The starting design was a 67-residue helical minibinder, and its target was a DUF1254 domain-containing protein from Pseudomonadota. At the outset, the binder had no reliably predicted position on the target's surface.

Target sequence: MIAPFLQWRYNGRAAGNGWNSPVNNAEWGTDYLNRTGTAKSNMYDNRPEETKYIYTDDDSEGQALDGRNAYAITFAKGETPPVKGFWSLTLYNEEHFFHPNALGRYSLGTKNKTLKYNADGSLTLYAGAKSPGADKESNWLPAPDGHFSLYIRAYWGDEAILNGQWKPPAVARLQ

Starting design: SSEFYEHFPEVLNVLQYIARRGPTRSSRRFLRRLRALVAKYDLGTAEGMDDFHEEYMPLYVRYQLEQ

In silico complex, binder last:
Amino acid sequence: MIAPFLQWRYNGRAAGNGWNSPVNNAEWGTDYLNRTGTAKSNMYDNRPEETKYIYTDDDSEGQALDGRNAYAITFAKGETPPVKGFWSLTLYNEEHFFHPNALGRYSLGTKNKTLKYNADGSLTLYAGAKSPGADKESNWLPAPDGHFSLYIRAYWGDEAILNGQWKPPAVARLQ
Amino acid sequence: SSEFYEHFPEVLNVLQYIARRGPTRSSRRFLRRLRALVAKYDLGTAEGMDDFHEEYMPLYVRYQLEQ
């Protein structure tokens, strides 16, 4: 049986470097939220073109992401997601739940004031079940010791992310 | 009106999960708290959406740990 997140993401469109954009899947979920009294109709209005969401289950070589490996996600200088607002990289386990961890960290992005940039101005974030070391912990997104997914959200994205000119970075497996 | 799930796909995922398993005490509690968070923030703004997500993440983890 297809996991719920895979059913939602079925037929996603390629967004570059192995990442995908979701296909319209919201109609079913909106109906469910309305039946349960969870949704408010006004929270959908006026903002879809201002927020972008992309995801991947695979590294840059096409292999499934697995937290037993270490990964690096590097944004070149000036190439973090182009937004007027906020961006984040978020990690989900294979059931598409957040991964509980000692840091209580489920995403890294604009709101994380402790991110360290490389000397050349690039930004490297790390994913994996094991710490990449104390000097990289501020940039580490803990993963389960099994399959996981990564999502980039961009709030108030610039035209370049909305029209696909900006490409998300490769997810590089570290040896 | 369908754009909420483009911003919060994990919410769609957990609602589908709950729907398949049927209601339980923990899922009812989670849905009640989720509704309160939806009402708490102005989700028509990027700041409100981000604040919602920050508070949602630990709520979702707590629900997950109860399963």
């Amino acid at each position: 049986m297809i996991a719920p997140f895979l059913q939602w993401r079925y037929n996603g469109r390629a967004a570059g470097n192995g990442w995908n954009s979701p296909v319209n899947n919201a109609e079913w979920g909106t109906d469910y939220l309305n039946r349960t009294g969870t949704a408010k109709s006004n929270m959908y209005d006026n903002r879809p073109e201002e927020t972008k969401y992309i995801y991947t289950d695979d590294d840059s070589e096409g292999q499934a992401l697995d937290g037993r490996n270490a990964y690096a996600i590097t944004f070149a200088k000036g190439e973090t997601p182009p937004v007027k607002g906020f961006w984040s990289l978020t990690l989900y386990n294979e059931e598409h739940f957040f991964h509980p961890n000692a840091l209580g960290r489920y995403s890294l992005g604009t709101k994380n004031k402790t991110l360290k940039y490389n000397a050349d101005g690039s930004l490297t974030l790390y994913a994996g079940a094991k710490s990449p070391g104390a000097d990289k912990e501020s940039n580490w997104l803990p993963a389960p010791d099994g399959h996981f997914s990564l999502y980039i959200r961009a709030y108030w994205g610039d035209e370049a992310i909305l029209n696909g000119q900006w490409k998300p970075p490769a997810v590089a497996r570290l040896q | 009106s369908s754009e909420f799930y483009e911003h919060f796909p994990e919410v769609l995922n957990v609602l589908q999960y709950i729907a398949r398993r049927g209601p339980t005490r923990s899922s009812r509690r989670f849905l009640r708290r989720l509704r309160a968070l939806v009402a708490k923030y102005d989700l028509g703004t990027a700041e409100g959406m981000d604040d919602f997500h920050e508070e949602y993440m630990p709520l979702y983890v707590r629900y997950q740990l109860e399963q």

All structures and binding outcomes here were computed, and none was measured. Each step edited the binder and was compared with the reference, the best design up to that point.

## Step 1: Helix 2

Asn13Tyr with Arg20Gln left predicted affinity about level. The new Tyr13 lay against the target's Ile2, Phe5, Glu95, His96 and Phe97 and hydrogen-bonded to the Glu95 backbone, while Gln20 found no lasting partner. These contacts brought no clear advantage, so the starting design remained the reference.

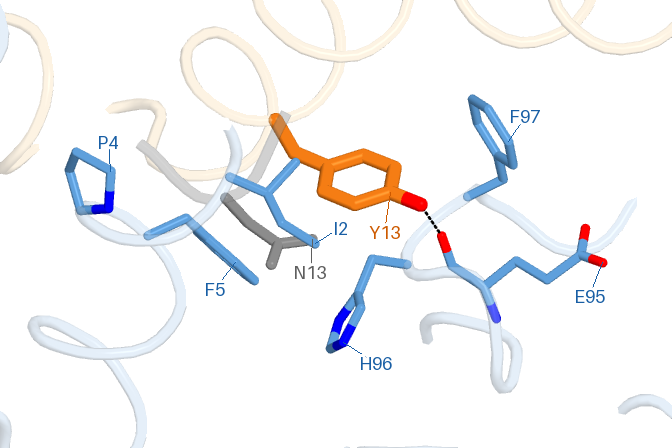
Asn13Tyr near target Phe5, His96 and Phe97, with the old side chain in gray, the new one in orange and target residues in blue. In every panel, a dashed line is a polar contact in that particular model; the text counts only contacts that most of the models share.

## Step 2: Helices 2 and 4

Pro9Met and Ala46Ser together were inferior by the score. Neither this variant nor the reference docked convincingly, so contacts could not explain the drop.

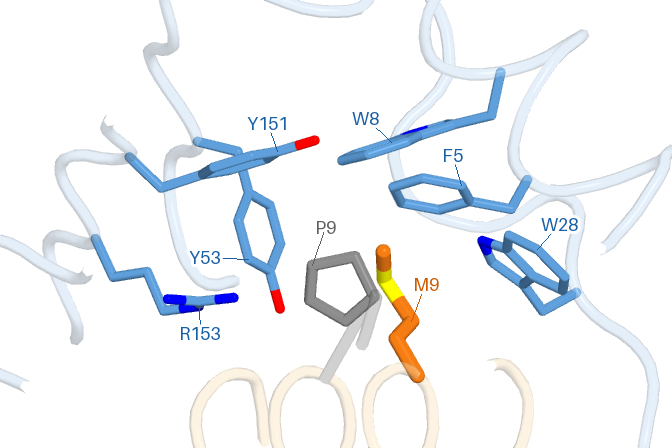
Pro9Met with target Phe5, Trp8 and Tyr53.

## Step 3: Position 49

Met49Gln was expected to hurt binding. It put a polar amide in place of a hydrophobic side chain on helix 4, but the binder's placement stayed uncertain and the cause was unclear.

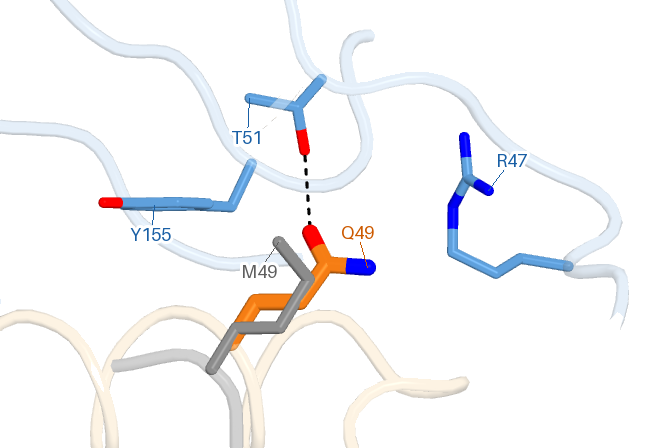
Met49Gln with target Arg47, Thr51 and Tyr155.

## Step 4: Helices 1 and 4

With His7Phe and Tyr60Glu, predicted affinity rose sharply, and the binder took up a defined pose. Phe7 rested against the target's Asn46 and Thr51, with its backbone hydrogen-bonded to target Tyr53. Glu60 lay along the target's Phe97 and Phe98 and bonded to the Phe98 backbone. The pair may have anchored two separate patches, though neither edit was tested alone. This became the reference.

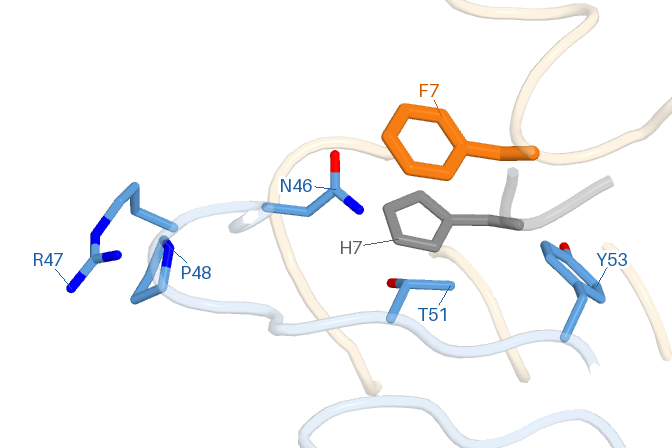
His7Phe with target Asn46, Thr51 and Tyr53.

## Step 5: Position 56

Tyr56His was predicted to diminish binding severely. Tyr56 had packed against target Phe98, and with histidine there the defined pose disappeared. The smaller, more polar ring was probably a poor partner for that aromatic surface.

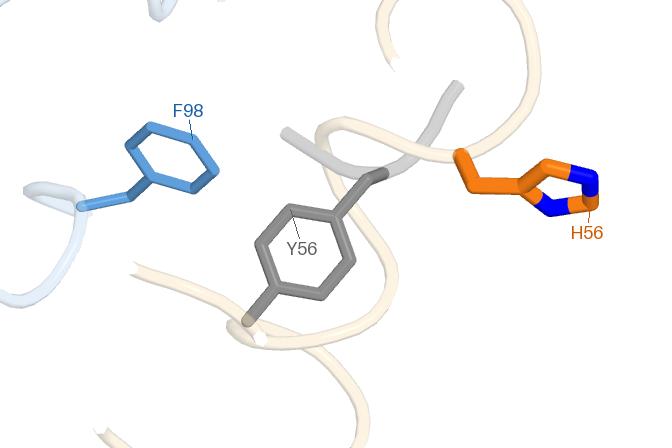
Tyr56His beside target Phe98.

## Step 6: Both ends of helix 4

Glu47Ala plus Leu65Ser made little difference to the score. Ala47 still touched target Phe86, as the glutamate had. Ser65 gave up the leucine's contact with target Pro100, and the binder's Gln64 lost its bond to the target's Phe98 backbone. Those contacts near the helix tip seemed dispensable here, and the reference was unchanged.

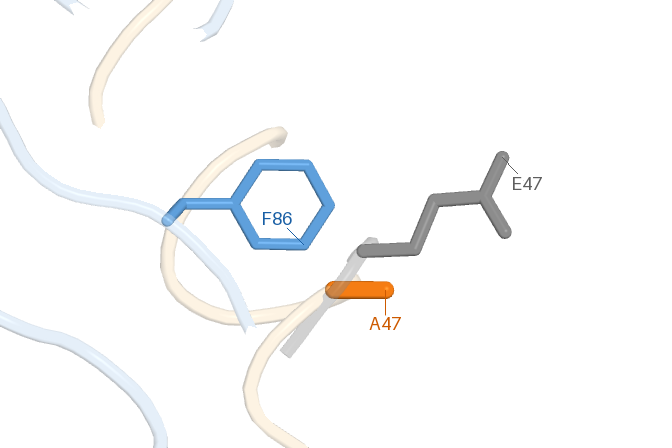
Glu47Ala beside target Phe86.

## Step 7: Positions 8, 12, 47 and 61

After Phe8Leu, Leu12Ile, Glu47Ile and Val61Ile, predicted affinity fell steeply, and the binder no longer settled into a reliable pose. In the reference, Phe8 had grazed the target's Tyr53 and Tyr155, Leu12 had met target Pro4, Glu47 target Phe86, and Val61 the target's Pro100 and Tyr106. The isoleucines may have fitted these helical sites poorly, but no single edit could be blamed.

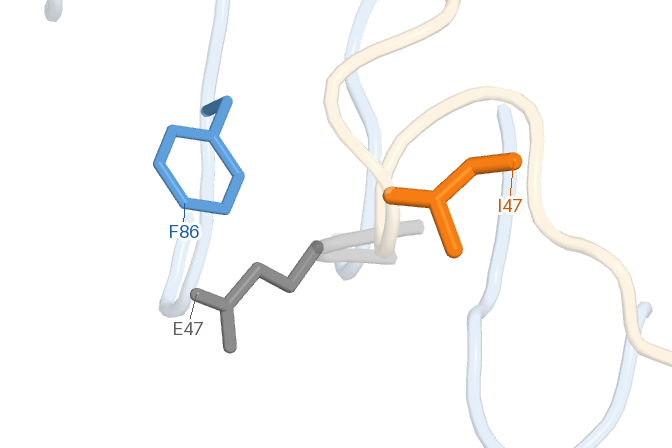
Glu47Ile beside target Phe86, with the variant laid onto the earlier design's pose.

## Step 8: Positions 10, 14, 17 and 51

The combination of Glu10Gly, Val14Lys, Tyr17Met and Asp51Met was far inferior by the score. Gly10 lost the glutamate's hydrogen bond to target Tyr92 and its packing against Tyr92 and Phe98. Met51 lost the aspartate's salt bridge to target Lys111. Lys14 and Met17 both kept contact with target Phe97, and Lys14 added a bond to the target's His96 backbone. Removing two acidic anchors was a plausible cause, as was putting flexible glycine in a helix.

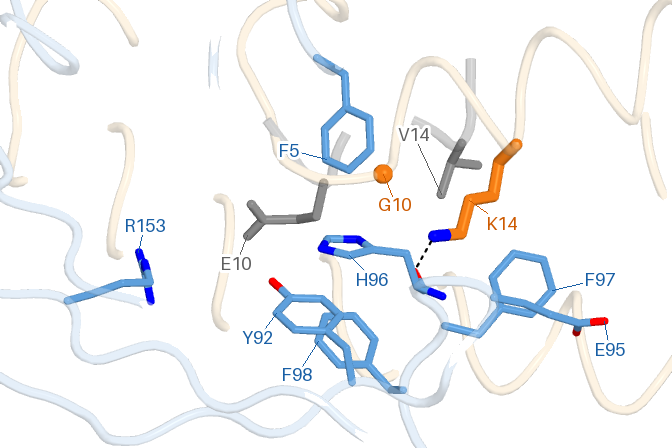
Glu10Gly and Val14Lys with target Tyr92, His96, Phe97 and Phe98.

## Step 9: Positions 10, 13, 46 and 56

Glu10Asp, Asn13Arg, Ala46Arg and Tyr56Leu were expected to hurt binding badly, and left the pose unresolved. Asn13 had bonded to the backbone of the target's Glu95 and His96, and Ala46 had nestled against the target's Glu49, Tyr155 and Trp156. Long arginines may have crowded these sites, while Asp10 may have fallen short of target Tyr92. Losing the Tyr56 ring could also have contributed, given step 5.

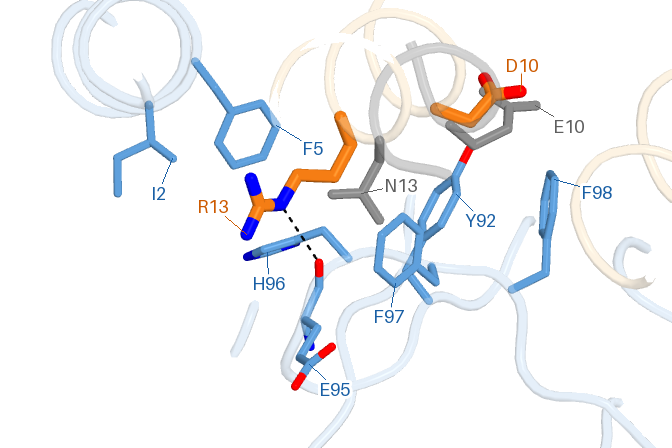
Asn13Arg and Glu10Asp with target Tyr92, Glu95 and His96.

## Step 10: Position 46

Ala46His left predicted binding essentially unchanged. His46 stayed against the target's Tyr155 and Trp156, trading contacts with target Glu49 for a hydrogen bond to target Glu50. The site apparently had room for a ring, but the reference kept alanine.

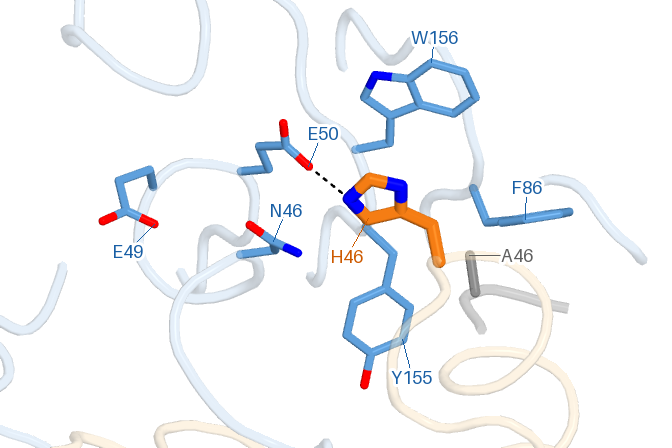
Ala46His with target Glu49, Glu50, Tyr155 and Trp156.

## Step 11: Position 60

Glu60Lys caused a large decrease in predicted affinity. Lysine still lay against the target's Phe97 and Phe98, but its hydrogen bond went to the His96 backbone instead of Phe98, and the pose shifted. Glutamate can accept a bond from a backbone NH, whereas lysine's charged tip can only donate, which probably explained the switch. New target contacts from the binder's Glu6 and Leu12 did not compensate.

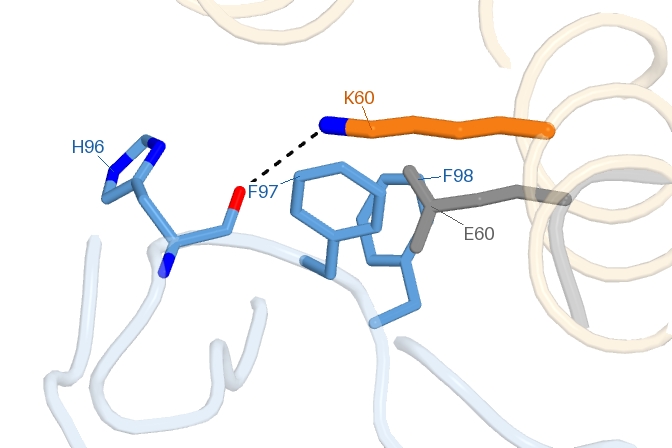
Glu60Lys with target His96, Phe97 and Phe98.

## Step 12: Position 50

Asp50His was predicted to boost binding and became the reference. Like aspartate, histidine sat among the target's Phe86, Lys111 and Tyr155, although it gave up the salt bridge to Lys111. A ring may have suited the two aromatic neighbors better than a carboxylate. Elsewhere, the backbones of binder Glu6 and Phe7 gained bonds to target Trp8 and Arg153, respectively, and binder Pro9 reached target Pro4.

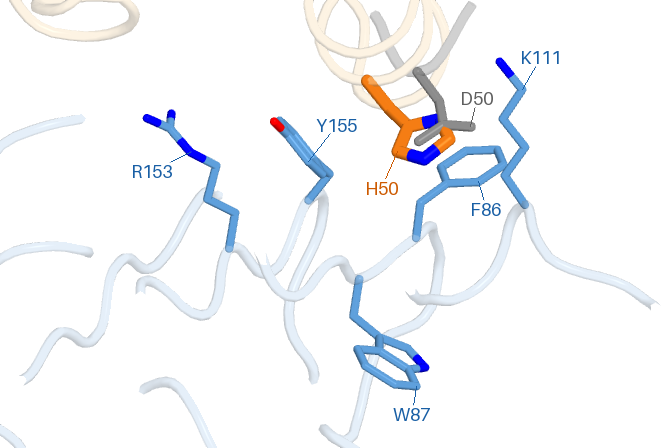
Asp50His with target Phe86, Lys111 and Tyr155.

## Step 13: Position 6

Glu6Arg scored about the same as the reference and was not kept. Glu6 had lain against the target's Trp28 and Tyr32, with a backbone bond to target Trp8. Arg6 only brushed the target's Trp8 and Tyr53, suggesting that the glutamate's contacts had contributed little.

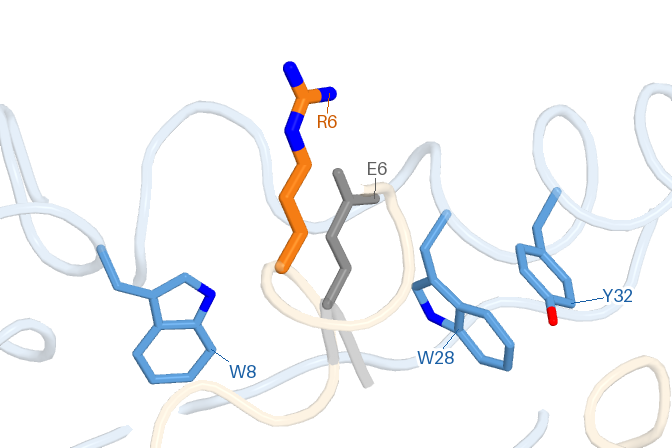
Glu6Arg with target Trp8, Trp28 and Tyr32.

## Step 14: Positions 49 and 53

Predicted affinity decreased with Met49Gln and His53Phe. Gln49 stayed against target Tyr155 and added a hydrogen bond to target Thr51, while Phe53 kept the histidine's contacts with the target's Phe98 and Arg153. However, the helix 1 backbone bonds gained in step 12 disappeared. Gln49 was the likelier culprit, since it had also scored lower alone in step 3.

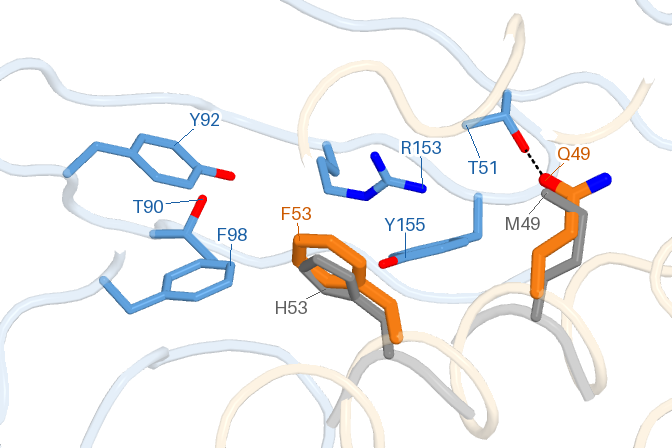
His53Phe and Met49Gln with target Thr51, Phe98, Arg153 and Tyr155.

## Step 15: Positions 6, 7, 53 and 58

Glu6Arg, Phe7Gln, His53Phe and Pro58Phe together were superior by the score, and all were carried forward. This time Arg6 formed a salt bridge with target Glu50 and a hydrogen bond with target Asn24. Gln7 bonded to the target's Glu50 and Thr51, while keeping its backbone bonds to the target's Tyr53 and Arg153.

On helix 4, Phe53 still met the target's Phe98 and Arg153, and Phe58 took over the proline's contact with target Tyr106. The new polar network may have driven the gain, or removing proline may have steadied the helix. Arg6 had been neutral alone, so any benefit from it probably depended on the other edits.

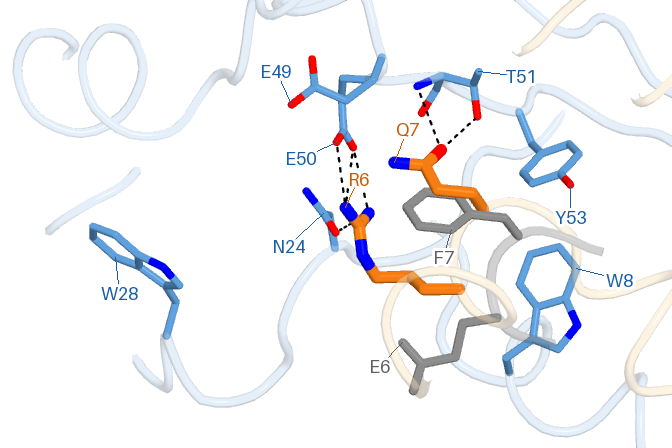
Phe7Gln and Glu6Arg with target Asn24, Glu50, Thr51 and Tyr53.

## Step 16: Positions 8 and 47

Phe8Met with Glu47Tyr was predicted to diminish binding. Met8 lost the phenylalanine's packing against target Arg153. Tyr47 touched the target's Phe86 and Trp156 but lacked the salt bridge that Glu47 now made with target Lys111. Binder Arg6 also lost its salt bridge to target Glu50. The added aromatic contact apparently could not offset these losses.

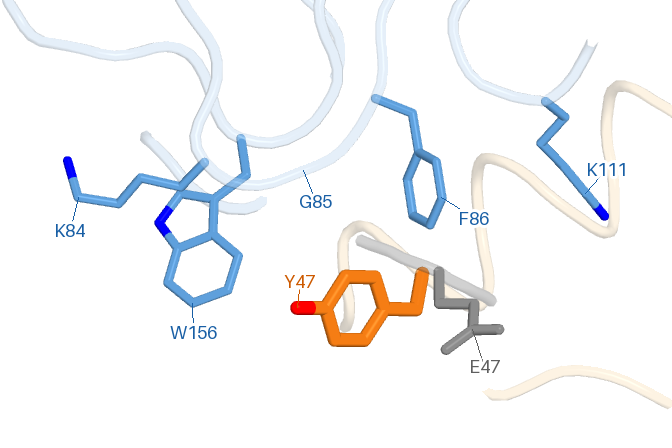
Glu47Tyr with target Phe86, Lys111 and Trp156.

## Step 17: Position 3

With Glu3Gly, predicted affinity held roughly steady. Glycine removed a negative charge close to target Glu50, but binder Gln7 lost its hydrogen bond to that same residue. The two effects may have canceled, and the edit was not kept.

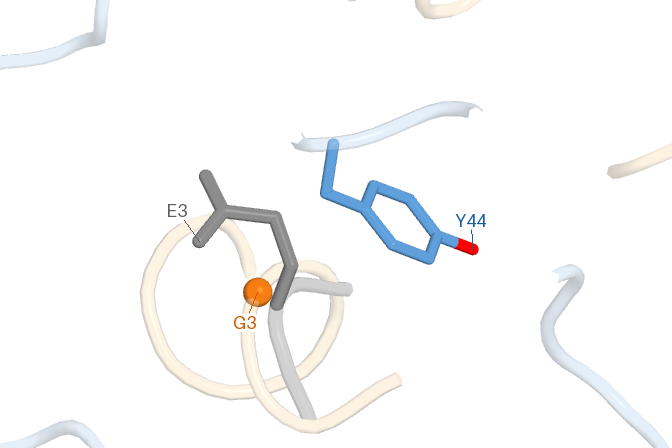
Glu3Gly with target Tyr44, with the old binder laid onto the new pose.

## The resulting design

The best design was the one from step 15, with a confidently modelled interface and far higher predicted affinity than the start. It differed from the starting design by Glu6Arg, His7Gln, Asp50His, His53Phe, Pro58Phe and Tyr60Glu.

Final design: SSEFYRQFPEVLNVLQYIARRGPTRSSRRFLRRLRALVAKYDLGTAEGMHDFFEEYMFLEVRYQLEQ

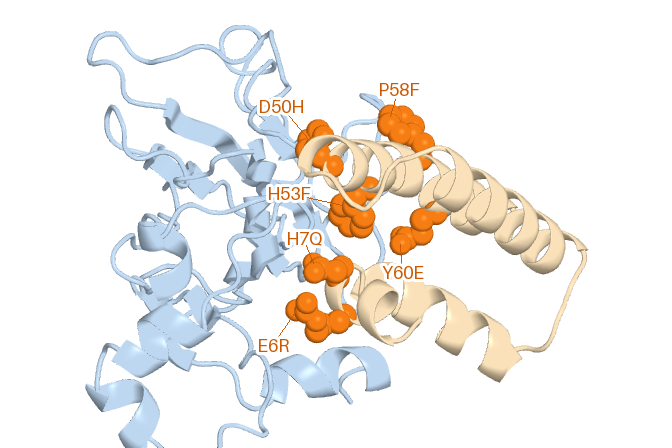
The whole final complex, with the target in pale blue, the binder in pale orange and the side chains that differ from the start as orange spheres.

## What this target wants

The predictions favored a binder that covered the target's Phe97 and Phe98 and hydrogen-bonded to the backbone of that loop. The clearest preferences, each tested by a single edit, were at three binder positions: tyrosine at 56 against Phe98, glutamate at 60 bonding to the Phe98 backbone, and histidine at 50 among Phe86, Lys111 and Tyr155.

Other support came from grouped edits or modelled contacts and was less certain. On the binder, Val14, Tyr17, Phe53, Met57, Phe58 and Val61 supplied hydrophobic cover for the target's Phe97, Phe98, Pro100 and Tyr106. Binder Glu10 reached target Tyr92, Asn13 bonded to the target's loop backbone, and acidic residues at 47 and 51 paired with target Lys111. Arginine at 6 and glutamine at 7 suited the polar patch around the target's Glu50 and Thr51.

The predictions argued against histidine at binder position 56, lysine at 60 and glutamine at 49, and more tentatively against shortening Glu10 or replacing Phe8. A salt bridge was not always worth keeping: at position 50, the predictions favored a ring among the target's aromatics over a charge pair.